Scientist: The target is the TnpV protein from Ruminococcus: MSESREKALLATYGEWGTRYRRYLIDHDKEKYYTLLSAGEFFNYITEINMKAEHLYDKTVRDLEAKKQITTELKKSDPNLWQNKMNAIEKQAEEFVLRMMILSEK

The starting binder is a nanobody, numbered sequentially along its chain: QVQLQESGGGLVQAGGSLRLSCAASGSIANAYRVGWYRQAPGKQRELVAAILSGGILAYANSVKGRFTISRDNAANTVYLQMNSLKPEDTAVYYCNVAYPARRFRIDNYWGQGTQVTVSS

The predicted pose of the binder on its target:
């Protein structure tokens, strides 16, 4: 896939939707082509992308609360805050990717 | 923080037209997505139309050829022209503006919605 097509896919489907499109192509071609031929693919992927956006935000907020990553910490120790945020954001990304696959079969 | 206010909804007979507007309290020029979603009773909210970064237009299959999304960045306003309306278009229509944030975080802003009711 060309670089300009990849940029178009990200603009069309979002970060999560583009990843799930790749997942379908690699692991469930029957579903991919069924949705394309039915004209349902865009709606399906953009809904998954929106759900993933919401789950990611919720997961980061839940991890912030669990790990007590606060505005006060950011002020008092910004390097520690950044390290903790990087860790929970990586955790949230991995969780959302797993949930996208499990929830959407 | 951006606030969104929809207007232009109402009751219209099938075959009629409506133009929805969404006024934003801040700039939409750097938004990665501006769009319209709708939610009918008992259904999930669905994408109707969007202008994506790079200017790509996206429409739900059920509205292609009937609806046109546009925006006026100088006025910070998003529009949805709805023609040839059908009873199945009856829903609350929501304006959405999404901005990039850190990493995979997207700052989504939603209006309170405007009711569109299409009678036969």
């Amino acid at each position: 896939m060309s670089e300009s097509r990849e940029k178009a896919l990200l603009a069309t489907y979002g970060e999560w939707g583009t990843r799930y499109r790749r997942y379908l192509i690699d692991h469930d071609k029957e579903k991919y082509y069924t949705l394309l031929s039915a004209g349902e693919f865009f709606n399906y992927i953009t809904e998954i992308n929106m759900k993933a956006e919401h789950l990611y935000d919720k997961t980061v907020r839940d991890l912030e609360a669990k790990k007590q990553i606060t505005t006060e910490l950011k002020k008092s120790d910004p390097n520690l805050w950044q390290n903790k945020m990087n860790a929970i954001e990586k955790q949230a990304e991995e969780f959302v990717l797993r949930m996208m696959i499990l929830s959407e079969k | 923080q951006v606030q969104l206010q929809e207007s232009g909804g109402g009751l219209v007979q099938a075959g009629g037209s409506l133009r929805l507007s969404c006024a934003a309290s801040g700039s939409i020029a750097n938004a990665y997505r501006v769009g319209w979603y709708r939610q009918a009773p008992g259904k999930q909210r669905e994408l109707v139309a969007a202008i994506l970064s790079g200017g790509i237009l996206a429409y739900a299959n059920s509205v292609k050829g009937r609806f046109t999304i546009s925006r006026d960045n100088a006025a910070n306003t998003v529009y949805l022209q709805m023609n040839s309306l059908k009873p199945e278009d009856t829903a609350v229509y929501y304006c959405n503006v999404a901005y990039p944030a850190r990493r995979f975080r997207i700052d989504n802003y939603w209006g309170q919605g405007t009711q569109v009711t299409v009678s036969s």

Colleague: Every structure and binding effect here is predicted by computer rather than measured.

Scientist: The first trial is R102→S, in the binder's CDR3. Is predicted binding up, down, or flat?

Colleague: Flat. Neither version settles into a reliable pose, so this says little about the position. The starting design remains the parent sequence.

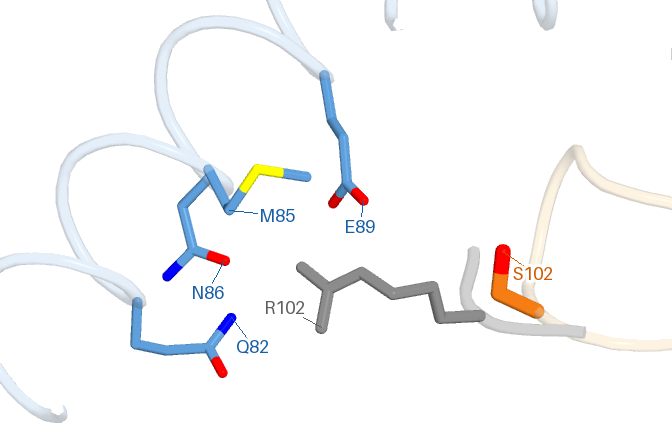
R102→S near target Q82, M85, N86 and E89, with the old side chain gray, the new one orange and target residues blue. Only one of the repeated predictions is pictured each time, with dashes for its possible hydrogen bonds; the discussion ignores those that don't recur across predictions.

Scientist: Is modelled binding preserved, improved, or reduced following S53→G in CDR2?

Colleague: Preserved. The placement stays uncertain with or without serine's side chain, and the replacement is set aside.

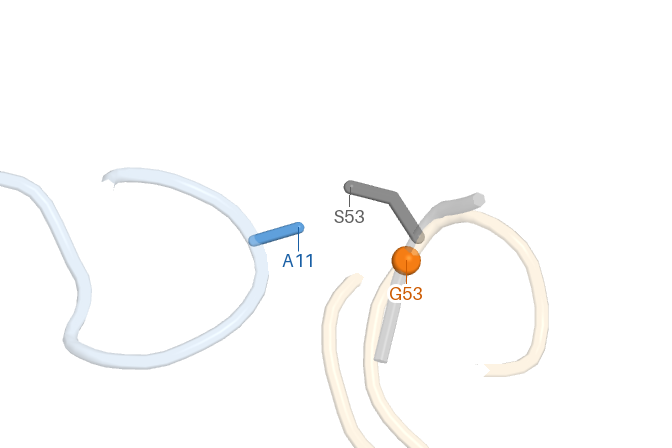
S53→G, with target A11.

Scientist: What happens to affinity when F104→L is introduced into CDR3?

Colleague: Predicted affinity rises sharply. A well-defined pose emerges, with binder L104 nestled against target E15, W16, Y56 and E93. Leucine probably fits among these aromatic rings and glutamate stems better than a rigid phenyl ring does. This becomes the parent sequence.

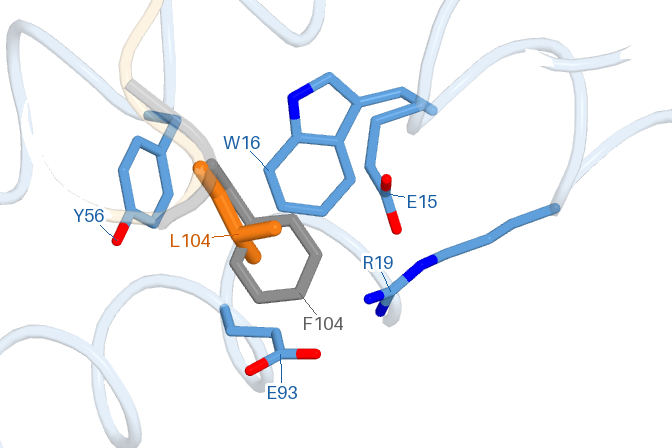
F104→L, with target E15, W16, R19, Y56 and E93.

Scientist: Up, down, or flat for P100→K, also in CDR3?

Colleague: Up, in the prediction. Neither residue holds a lasting contact with the target, though binder L47 now rests on target T46. Removing proline may let the loop settle more easily, but the contacts don't establish a cause. K100 joins the parent sequence.

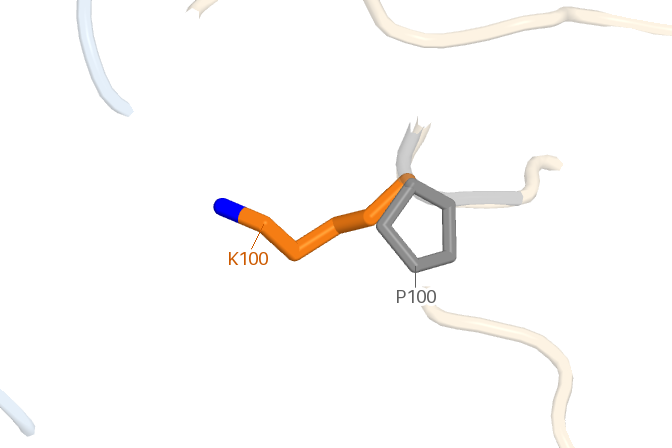
P100→K, with no target residue close enough to draw.

Scientist: Does N108→S in CDR3 preserve, improve, or reduce binding?

Colleague: Predicted binding is preserved. Asparagine lies against target M50 and hydrogen-bonds to target E53. The shorter serine gives up both, and binder L47 leaves target T46, so these contacts seem dispensable. The parent sequence keeps N108.

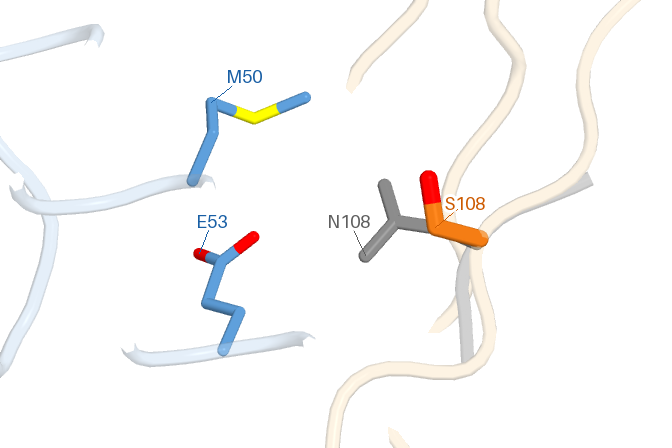
N108→S, with target M50 and E53.

Scientist: What happens to affinity with R102→N?

Colleague: Computed affinity falls. Arginine stretches along target W81, M85 and E89, hydrogen-bonding to N86 and forming a salt bridge with E89. Asparagine only grazes E89. Neighboring contacts shift too, including a new salt bridge from binder R103 to target E15, without making up the loss. Now that there is a pose, arginine's reach and charge appear to matter, and it stays.

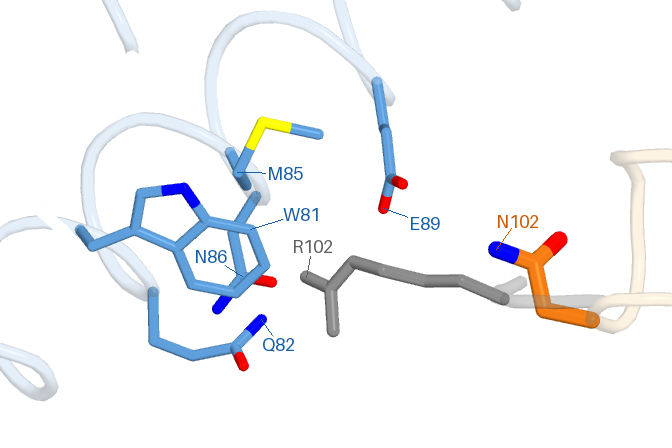
R102→N, with target W81, Q82, M85, N86 and E89.

Scientist: Which way does binding go with R105→I in CDR3?

Colleague: Far down, by prediction. Arginine lies against target Y56 and D57, albeit near the positive R61, whereas isoleucine retains only Y56. Binder R102 also loses target W81 and N86, and binder R103 leaves target E89 and sits near the like-charged R19. A short, branched hydrocarbon seems to unsettle the loop. R105 stays.

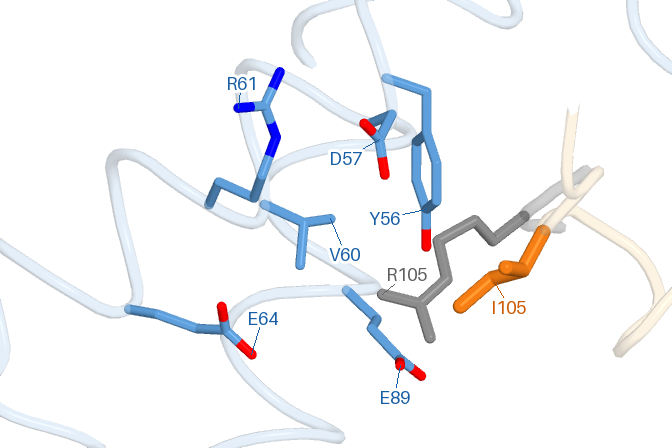
R105→I, with target Y56, D57, V60, R61, E64 and E89.

Scientist: Is binding preserved, improved, or reduced following Y32→D in CDR1?

Colleague: Reduced, in the model. Tyrosine brushes target L10, G14 and E15, while aspartate makes no stable contact. Binder S53 also loses target A11, and binder R105 loses target D57. A negative charge near E15 may be unwelcome. The replacement is dropped.

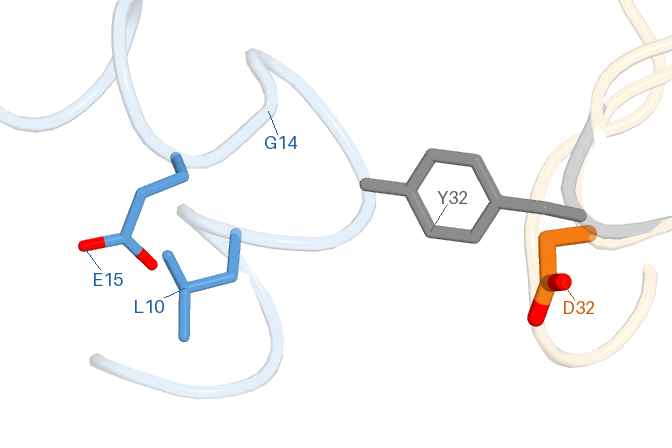
Y32→D, with target L10, G14 and E15.

Scientist: And what does Y32→F do to affinity?

Colleague: Predicted affinity holds steady. Phenylalanine also gives up tyrosine's light contacts, and binder S53 again leaves target A11. That suggests aspartate's cost came from its charge or the missing ring. The parent sequence keeps tyrosine.

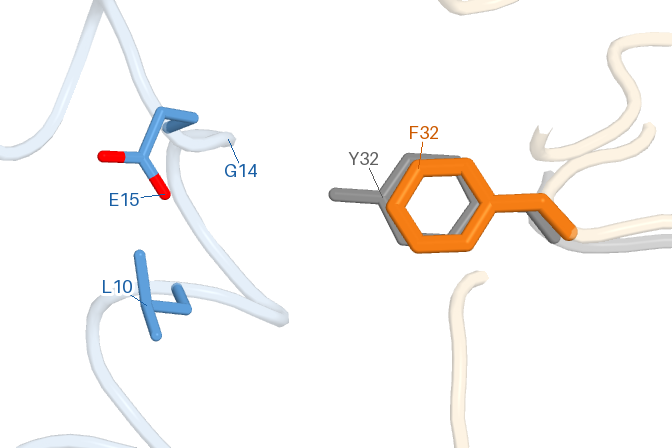
Y32→F, with target L10, G14 and E15.

Scientist: Up, down, or flat for I106→Y in CDR3?

Colleague: Predicted binding goes steeply down. Both residues lean on target E53, but the surroundings rearrange. Binder N61 loses its hydrogen bond to the backbone of target G39, and binder R103 leaves target E89 and approaches R19. Fresh contacts with target A11 and V60 don't compensate. The larger ring may shift how the nanobody sits, so I106 stays.

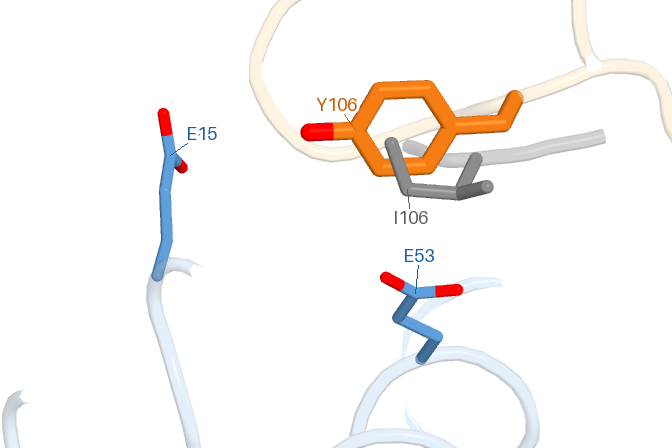
I106→Y, with target E15 and E53.

Scientist: How does binding fare following N96→D, at the base of CDR3?

Colleague: It is predicted to be reduced. A glancing contact with target M50 disappears, as does the hydrogen bond from binder N108 to target E53. Losing that bond was tolerated earlier, so the likelier problem is added negative charge facing an acidic helix. N96 is retained.

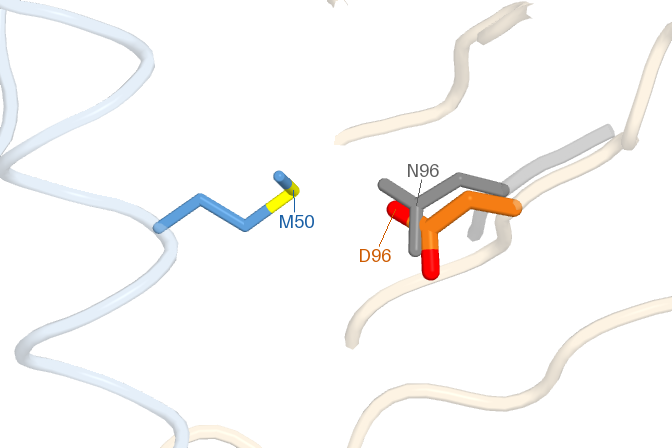
N96→D, with target M50.

Scientist: What happens to affinity when Y59→H is introduced into CDR2?

Colleague: Computed affinity holds steady. Tyrosine only skims target F42, and histidine makes no lasting contact, so there seems little to lose. The parent sequence is unchanged.

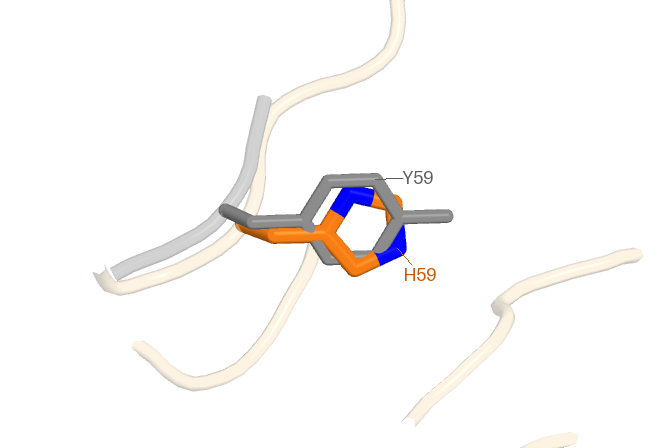
Y59→H, with no target residue close enough to draw.

Scientist: Up, down, or flat for L104→F, which restores the starting residue?

Colleague: Far down, in the prediction. Phenylalanine touches the same target residues as leucine, plus R19. Yet binder S53, R102 and R103 lose their packing on target A11, W81 and E89, respectively. The ring apparently fits only at the expense of other contacts. Leucine stays.

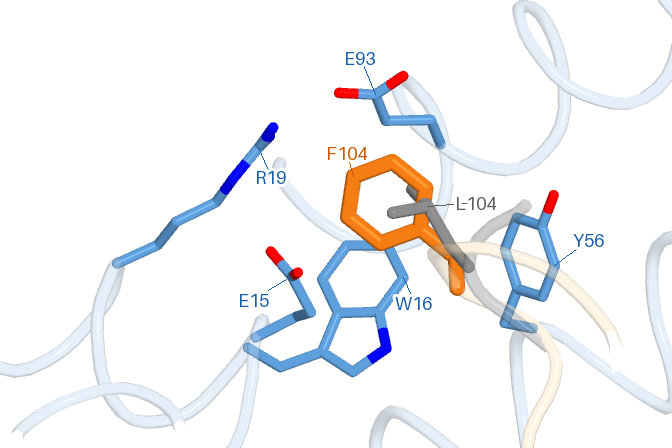
L104→F, with target E15, W16, R19, Y56 and E93.

Scientist: Is binding preserved, improved, or reduced following L52→G in CDR2?

Colleague: Improved, as modelled. Leucine presses against target A11 and T12, while glycine has no persistent contact. Binder I56 takes over from binder S53 on A11, and binder R103 loses a salt bridge to target E93. Removing bulk may let CDR2 settle closer, though the contacts alone don't explain the gain. G52 enters the parent sequence.

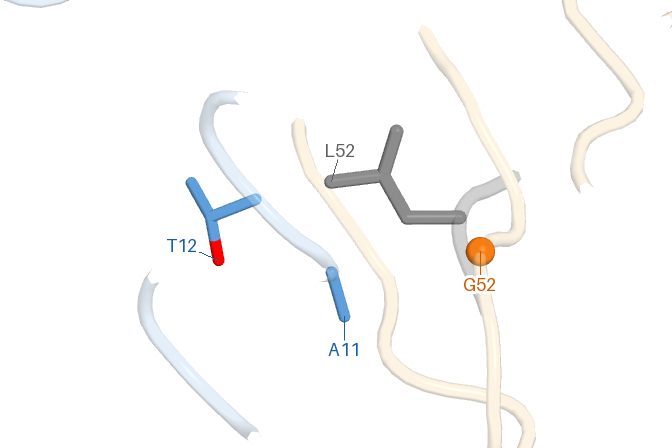
L52→G, with target A11 and T12.

Scientist: What does I56→V, in the same loop, do to affinity?

Colleague: Predicted affinity holds steady. Either branched side chain covers target A11, so the extra carbon seems unnecessary. Binder R103 regains its salt bridge to target E93 without clear benefit. I56 is kept.

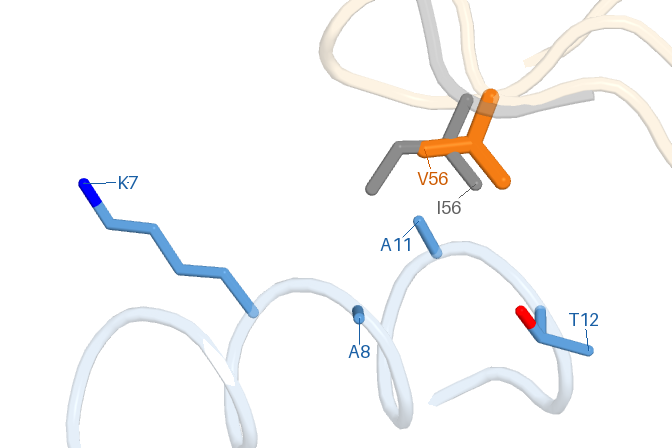
I56→V, with target K7, A8, A11 and T12.

Scientist: Up, down, or flat for Y99→F in CDR3?

Colleague: Flat, by prediction. Neither ring consistently touches the target, which probably leaves the hydroxyl little to contribute. Y99 remains.

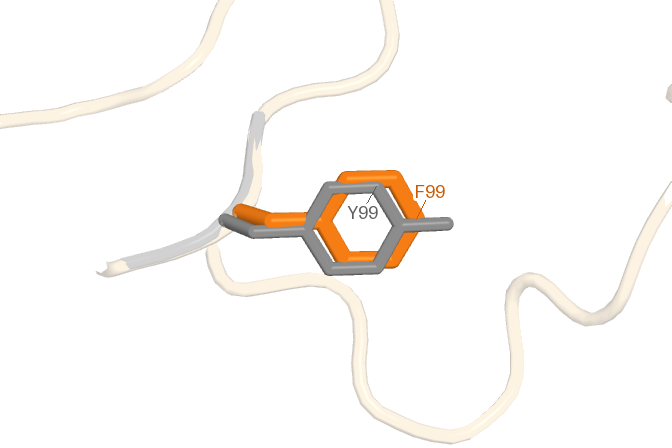
Y99→F, with no target residue close enough to draw.

Scientist: With G52 in place, does R105→I preserve, improve, or reduce binding?

Colleague: Predicted binding is reduced, though less severely than before. Arginine now forms salt bridges with target D57 and E64, which isoleucine cannot make, leaving it only Y56. Binder Q44 loses its hydrogen bond to target K51, and binder R102 and R103 again slip off target W81 and E89. The replacement is dropped.

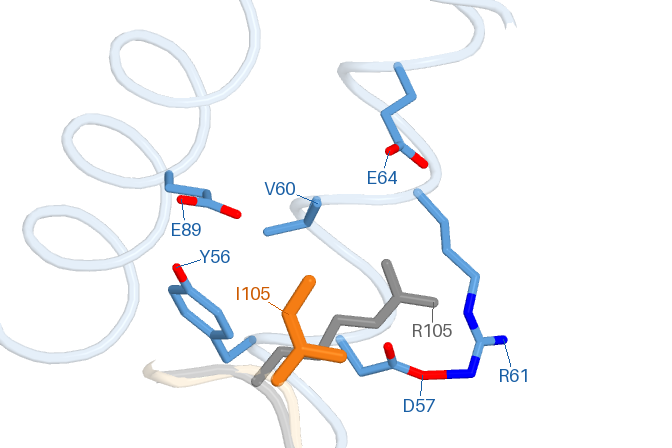
R105→I, with target Y56, D57, V60, R61, E64 and E89.

Scientist: Which design comes out best overall?

Colleague: The one carrying F104→L, P100→K and L52→G, which has a confident pose and far better predicted binding than the start: QVQLQESGGGLVQAGGSLRLSCAASGSIANAYRVGWYRQAPGKQRELVAAIGSGGILAYANSVKGRFTISRDNAANTVYLQMNSLKPEDTAVYYCNVAYKARRLRIDNYWGQGTQVTVSS

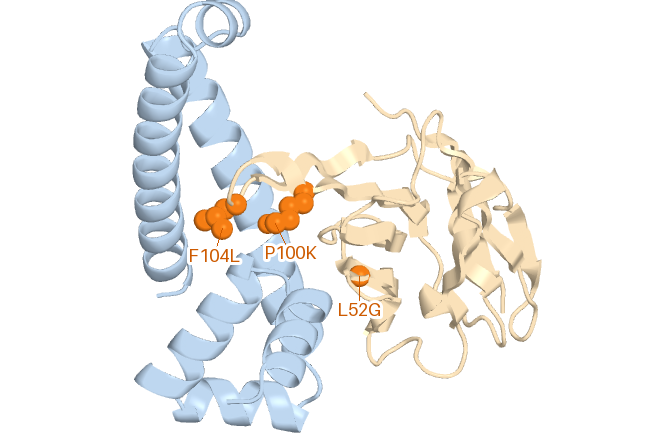
The final complex, with the target pale blue, the binder pale orange and side chains that differ from the start as orange spheres.

Scientist: So what does this target want from a binder?

Colleague: The predictions favor an interface led by CDR3. Binder L104 supplies a medium-sized aliphatic side chain against target W16 and Y56. Long, positive side chains flank it, with binder R102 reaching target E89 and binder R105 reaching target D57 and E64. Compact I106 suits the spot beside target E53. Away from direct contact, lysine is favored over proline at binder position 100, and glycine over leucine at 52.

Supporting contacts come from binder R33 pairing with target E53, binder Y37 and W110 on target M50, and binder L47, A58 and A60 on target F42, though no trial varies those residues. Binder positions 56, 59, 99 and 108 tolerate the modest replacements tried. The predictions argue against aromatic bulk at binder 104 or 106, shorter neutral residues at 102 or 105, and aspartate at 32 or 96.